# Shaping a nanobody against phosphoglycerate mutase

The starting design is a 117-residue nanobody that rests all three of its binding loops, the CDRs, on phosphoglycerate mutase from an unclassified Roseivirga. Nothing is measured in a lab here: the structures are predicted, and each effect is judged by how a model rates the interface.

Target, possibly one domain of the protein: MKRIALLLFISALAINVNAQTDVTTFILVRHAEKSKDDPRDPSLSEEGIKRAESLNKILMQADIAALYSTPYKRTKSTVQPIADAKGLEINIYDPRSADFLKDIMEKHKGKTVVISGHSNTTPLVANLLTGSDQFKQLSEDDYSKIYMVSVSEIGKGTATILTY

Starting design: QVQLVESGGGLVQPGGSLRLSCAASRSNSIFPIMGWYRQAPGKERESVASHGYFGSTKYADSVKGRFTISRDNAKNTVYLQMNSLKPEDTAVYYCTTKDAVDGTLSWGQGTQVTVSS

Modelled complex:
């Protein structure tokens, strides 16, 4: 009787360990300020380059597992200083897809990822992660928001917004 | 390209009901907004109702309390339940979706709703 009770106690303890470990942090930003060199795929302006460097400084002590960007120069360049400093590649994502957040969660569960997007897609991703409609499209002159979203389950995340 | 297929229009007497549906051709896609516009003869196209991906709704004042918009995100399908129909609801009803990336609207071909005694 005592040996059977001990084995059941150990098994119940082991089951509970896996339920507690996995909060994934999503750091969401719009691309930094753009130039006017190409109407379809502009590069960052000088101000935008300084903002991208500032983002790297802000995140310098964060343990970033992965970087994601839409396939545009301005969104890639916004996270390029982080990529260079941490030896990370920039992964491409499609914000139209319903699957990209699931794929990120599967690959980087319990870690921190940075996602660079646009004035409409960055709030959309925050809404997808939180399961809400609360984050509105950014004004065209607002490059300053960082959405930090803590997620154990997509659609139930908790967001904090910072300004930089 | 997204294609939108409306159904459920027709002829109904005043006070009657119709249910419109509209399916978007792309599965596993995010459409931030799906909705309905209508155009009566000789009038400009007007918004009737819209439904956000996460449940927010907006209605034109003329339809509040009579029309209900709903959507099934798994099927990318939006519905408009139209109750207590009036002759002034007679129009072609167009389904719309908003693109997640560029914000442009896509339009269905439209379905005729006629409310006549």

Numbering is sequential along each chain, with no antibody scheme. In CDR1, Asn28 and Ile30 form backbone-to-backbone hydrogen bonds with the target's Ala98 and Arg96, respectively. CDR2 covers the target's helical Asn127 and Leu128 and the loop from Gly131 to Asp133. CDR3 lies against target Pro95, Arg96 and Asn120, with binder Asp99 forming a salt bridge to Arg96.

Each design is built from, and compared with, the best so far, called the reference.

## 1. R26D

The binder's Arg26, in CDR1, sits near another positive charge, target Arg96. Changing it to aspartate leaves the ranking about the same, and the reference stands.

Asp26 finds no lasting contact, and binder Pro32 loses touch with target Leu124. The apparent repulsion probably costs little.

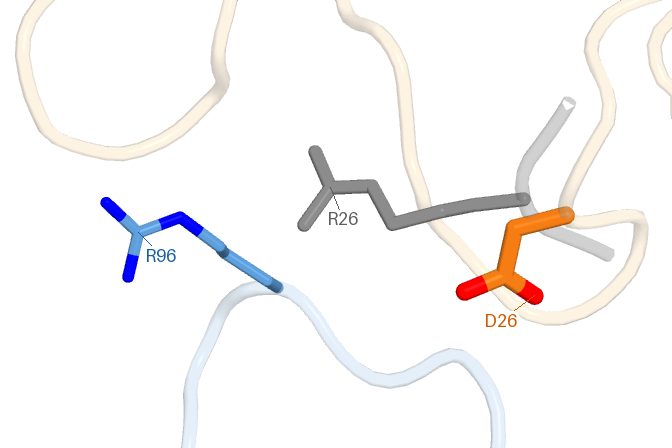
R26D beside target Arg96, with the old side chain in gray, the new one in orange and the target in blue. Here and below, any dashes link polar atoms that lie close in one sampled model; only those that persist from model to model count as bonds in the text.

## 2. I30Q

Besides its backbone hydrogen bond, binder Ile30 nestles against target Arg96, Ala98, Leu124 and Leu128. With glutamine here, the design ranks far lower and is dropped.

The model cannot place this nanobody reliably, so there are no new contacts to interpret. A polar amide is plausibly a poor match for this largely hydrophobic patch.

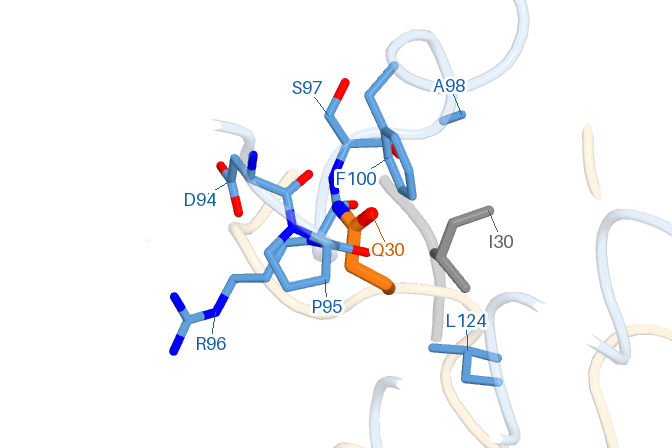
I30Q laid onto the earlier design's pose, with target residues including Arg96, Ala98 and Leu124.

## 3. F54W

Phe54 in CDR2 spans target Asn127, Leu128 and Gly131 to Asp133. Enlarging it to tryptophan comes out about level in the prediction, so phenylalanine stays.

Trp54 hydrogen-bonds to the backbone of target Asn127 and reaches Gly155, while the backbones of binder residues 53 and 54 bond to target Asp133. Added contacts need not improve a design.

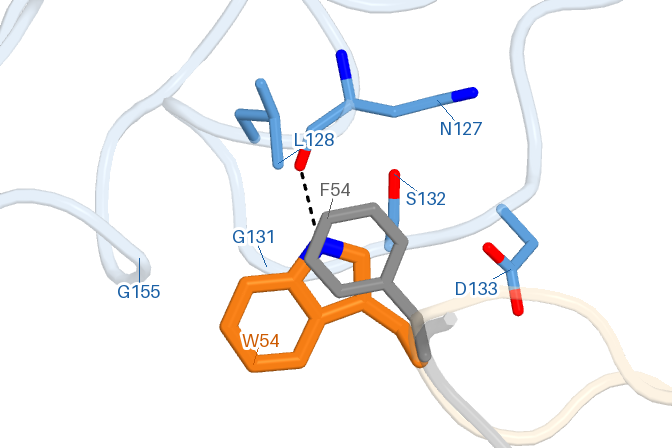
F54W with target Asn127, Leu128, Gly131 to Asp133, and Gly155.

## 4. P32W

Pro32 in CDR1, which leans on target Leu124, becomes tryptophan. The result is a large predicted loss, and the change is discarded.

No dependable binding arrangement emerges. The bulky ring may not fit against the target helix, or the loop may need proline's rigidity.

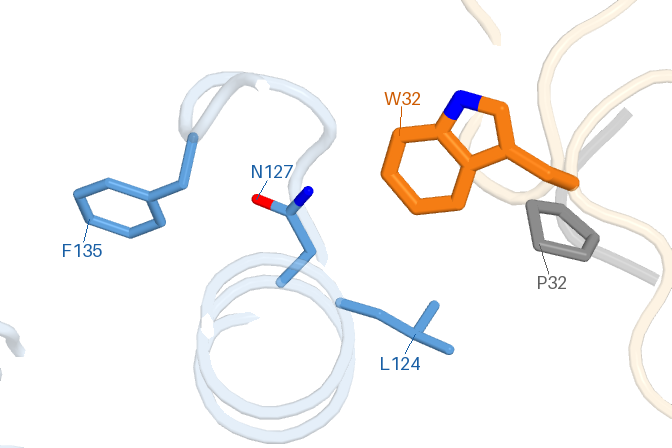
P32W with target Leu124, Asn127 and Phe135.

## 5. S29Y

Ser29 in CDR1 only grazes target Arg96 and Ala98. With tyrosine in its place, the design ranks higher and becomes the reference.

Tyr29 lies against target Arg96, and aromatic rings are good partners for arginine's flat, charged end, which may explain the gain. Elsewhere, binder Arg26 is no longer near that arginine, Pro32 leaves target Leu124, and Phe54 trades target Gly131 for Leu124.

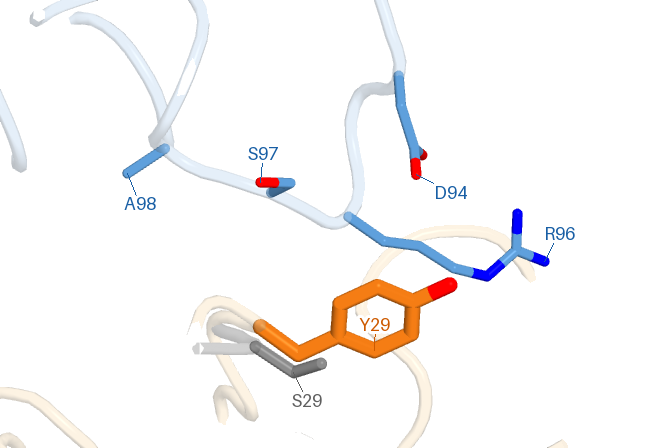
S29Y with target Asp94, Arg96, Ser97 and Ala98.

## 6. G52S and V101L

Gly52 in CDR2, which has no stable contact, becomes serine. Val101 in CDR3, which touches target Pro95 and Arg96 and bonds through its backbone to Asn120, becomes leucine. Predicted affinity increases, and both changes carry forward.

Leu101 keeps those contacts and extends to target Tyr72, while Ser52 just brushes target Asp133. Longer hydrophobic reach and a new hydroxyl could each help, but neither change is tested alone.

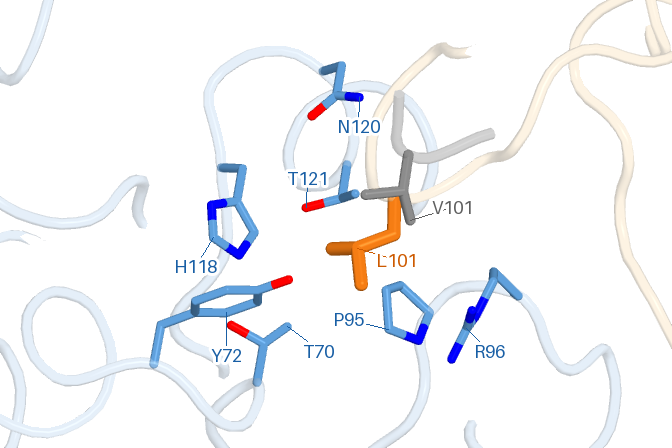
V101L with target residues including Tyr72, Pro95, Arg96 and Asn120.

## 7. F54L

Binder Phe54 now touches target Leu124, Asn127, Leu128, Ser132 and Asp133. Leucine here comes out ahead in the prediction, giving a new reference.

Leu54 gives up target Leu124 and picks up Gly131. In CDR1, Pro32 regains target Leu124 and Ile30 meets target Ser97. Leucine may suit this surface better than either aromatic ring, letting the neighboring loop settle.

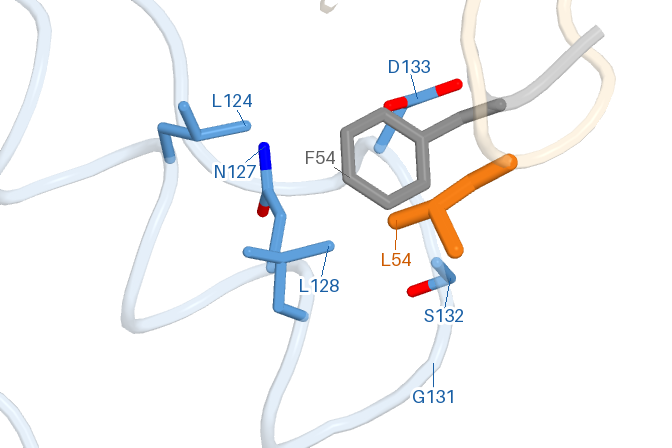
F54L with target Leu124, Asn127, Leu128 and Gly131 to Asp133.

## 8. S52K

In the current reference, binder Ser52 hydrogen-bonds to target Asp133. Changing it to lysine makes the design less likely to bind, by the model, so serine is retained.

Lys52 forms a salt bridge with Asp133 but also approaches target Lys136. Binder Leu54 loses target Asp133, and Pro32 loses target Leu124. Repulsion and disturbed packing probably outweigh the new charge pair.

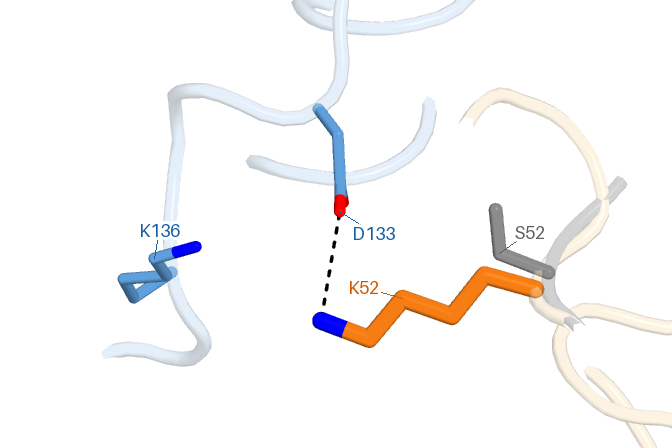
S52K with target Asp133 and Lys136.

## 9. I30L and L101Y

Binder Ile30, backbone-bonded to target Arg96 and touching Ser97, Ala98 and Leu128, becomes leucine. Binder Leu101, against target Tyr72, Pro95 and Arg96, becomes tyrosine. Predicted affinity is essentially unchanged, and the pair is not adopted.

Leu30 loses target Ser97, while Tyr101 adds target Thr70 and His118. Binder Asp102 gains a salt bridge to target Arg96, but Ala100 loses its backbone bond to target Asn120. This design alone cannot tell neutral changes from opposing ones.

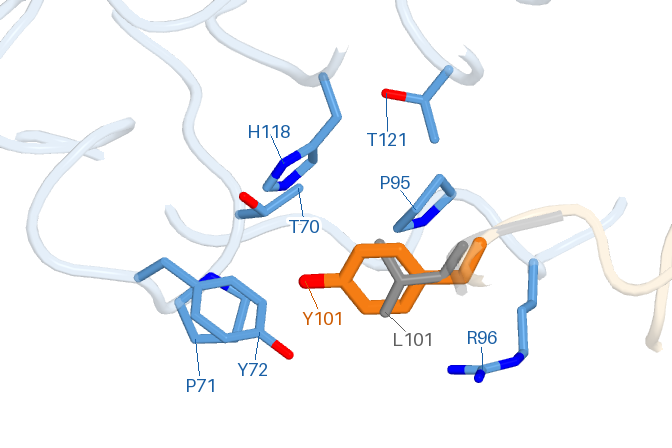
L101Y with target residues including Thr70, Tyr72, Pro95, Arg96 and His118.

## 10. S52T and S56D

Ser52 and Ser56 in CDR2 both hydrogen-bond to target Asp133. They become threonine and aspartate, respectively. This design falls far behind in the prediction and is set aside.

Thr52 makes no persistent contact, Asp56 puts a negative charge beside Asp133, and binder Leu54 loses its hold on that residue too. Exchanging hydrogen bonds for repulsion is the likely cause, though the pair does not reveal each change's share.

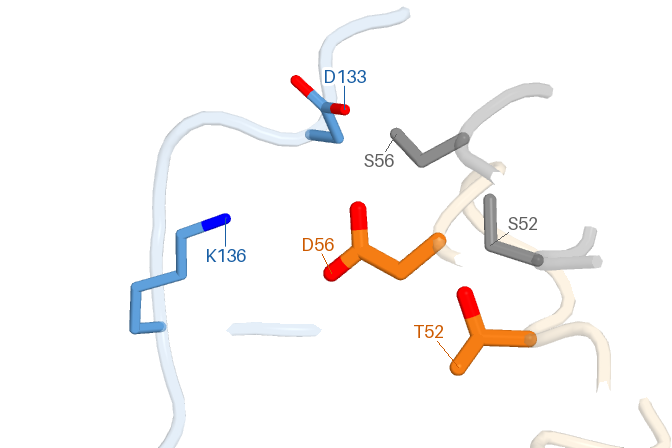
S56D and S52T with target Asp133 and Lys136.

## 11. S56D

Now only binder Ser56, hydrogen-bonded to target Asp133, becomes aspartate. Predicted affinity decreases, and the reference holds.

Asp56 still touches Asp133, but presumably repels it. The loss is smaller than in design 10, suggesting that Thr52 does additional harm there, perhaps because its methyl group keeps the hydroxyl out of position.

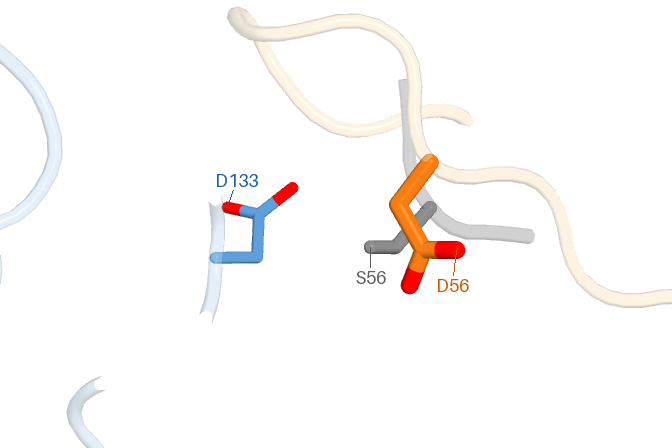
S56D with target Asp133.

## 12. I30L

Binder Ile30, in contact with target Ser97, Ala98 and Leu128, changes to leucine on its own. This is a predicted gain, and the design becomes the reference.

Leu30 keeps the backbone bond to target Arg96 and the packing against Ala98 and Leu128, while binder Asp102 again forms a salt bridge with Arg96. Leucine's different branching may seat the loops more favorably. By comparison, L101Y appears to cancel this benefit in design 9.

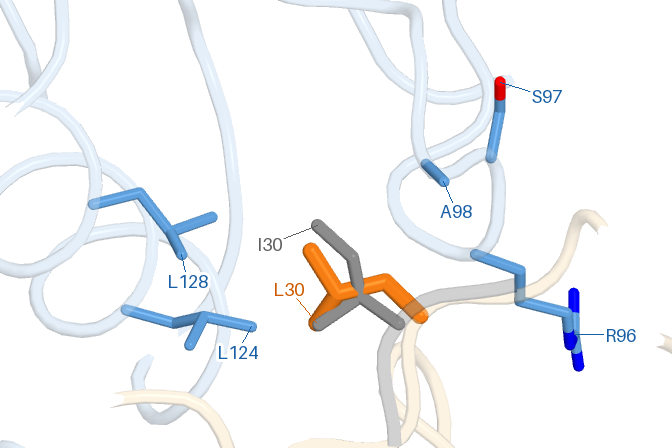
I30L with target Arg96, Ser97, Ala98, Leu124 and Leu128.

## 13. Y53F

Tyr53 in CDR2 rests on target Leu128, and phenylalanine removes its hydroxyl. The two designs rank about equally, so tyrosine remains.

Phe53 makes the same contact, which suggests that the ring does the work.

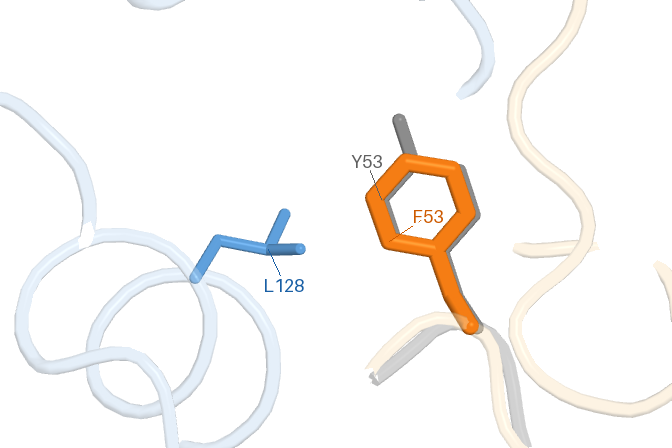
Y53F with target Leu128.

## 14. N28R

Asn28 in CDR1, paired through its backbone with target Ala98, becomes arginine. By the model, binding is about as likely as before, and the change is not kept.

Arg28 preserves the backbone bond and adds a salt bridge to the target's Asp99. Such a pair may bring little net benefit when water already satisfies both charges.

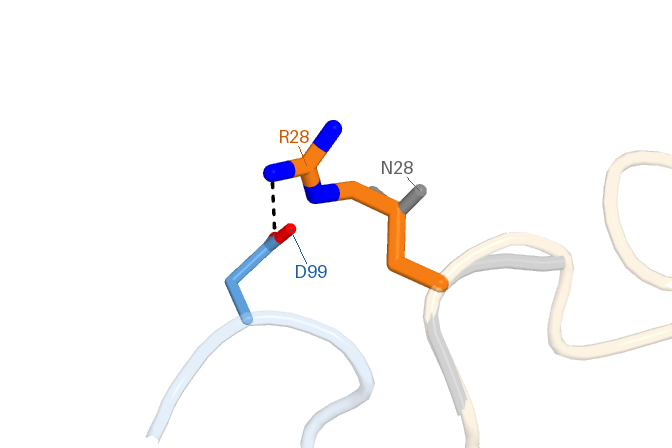
N28R with the target's Asp99.

## 15. D99Y

The binder's own Asp99, in CDR3, lies against target Arg96 and forms a salt bridge with it. With tyrosine here, predicted affinity decreases sharply, and aspartate stays.

Tyr99 still touches Arg96, but the salt bridge disappears, as does the one from binder Asp102. A ring helps beside this arginine at position 29, whereas position 99 seems to need the negative charge.

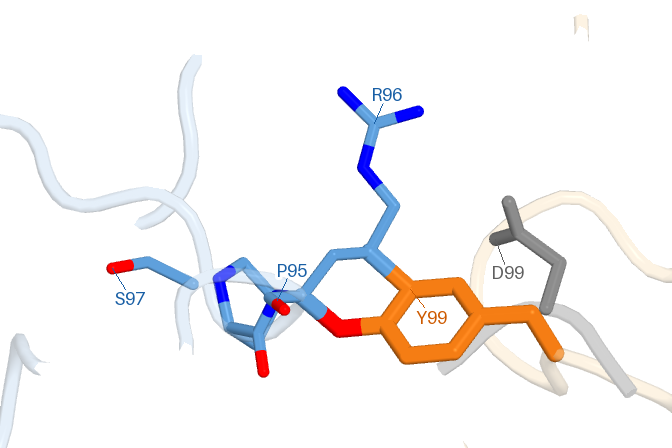
D99Y with target Pro95, Arg96 and Ser97.

## 16. L30V and L54F

Binder Leu30, against target Ala98 and Leu128, shrinks to valine. Binder Leu54, across target Asn127, Leu128 and Gly131 to Asp133, returns to phenylalanine. The design ranks far lower, leaving the reference in place.

Both new side chains touch target Leu124, while Val30 loses Ala98 and Phe54 loses Gly131. Binder Asn28 switches its backbone bond from target Ala98 to Ser97, Pro32 leaves target Leu124, and Leu101 reaches target His118. CDR1 appears to slip. Design 7 suggests that Phe54 contributes to the loss, but valine's share is not isolated.

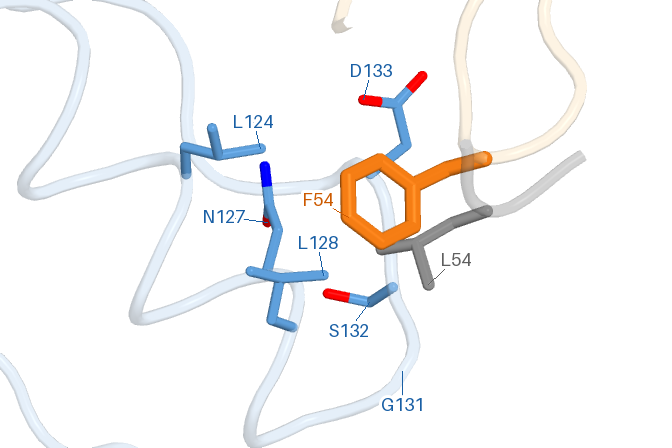
L54F with target Leu124, Asn127, Leu128 and Gly131 to Asp133.

## The final design and what the target favors

The best overall is design 12, which carries S29Y, I30L, G52S, F54L and V101L. It ranks far higher than the start, and its interface is predicted with confidence.

Final design: QVQLVESGGGLVQPGGSLRLSCAASRSNYLFPIMGWYRQAPGKERESVASHSYLGSTKYADSVKGRFTISRDNAKNTVYLQMNSLKPEDTAVYYCTTKDALDGTLSWGQGTQVTVSS

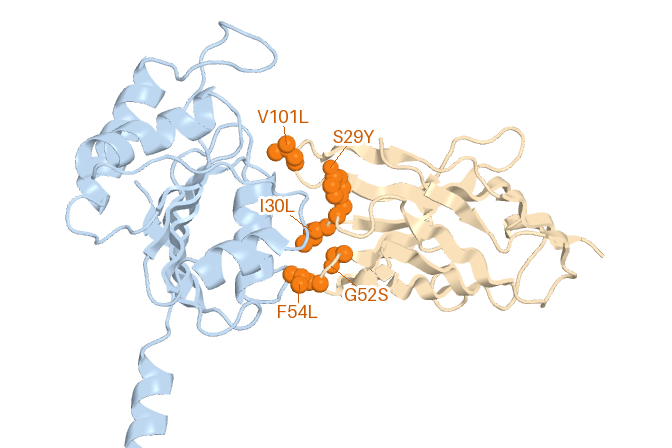
The final complex, with the target in pale blue, the binder in pale orange and the side chains that differ from the start as orange spheres.

The predictions favor a binder that surrounds target Arg96 with an aromatic ring at position 29, a backbone hydrogen bond from 30, and acidic side chains at 99 and 102. At target Asp133, they favor small hydrogen-bond donors, the serines at binder positions 52 and 56.

For packing, the model prefers medium-sized hydrophobic side chains: leucine at binder positions 30 and 54, around target Leu128, and at 101, beside target Pro95. Binder Pro32 is best left alone, while position 53 accepts either ring tested and position 28, which bonds through its backbone, tolerates arginine.

The predictions argue against glutamine at binder position 30, tryptophan at 32, lysine at 52, an acid at 56, tyrosine at 99 or 101, and valine at 30 combined with phenylalanine at 54. Extra contacts alone, even salt bridges, do not reliably raise predicted affinity.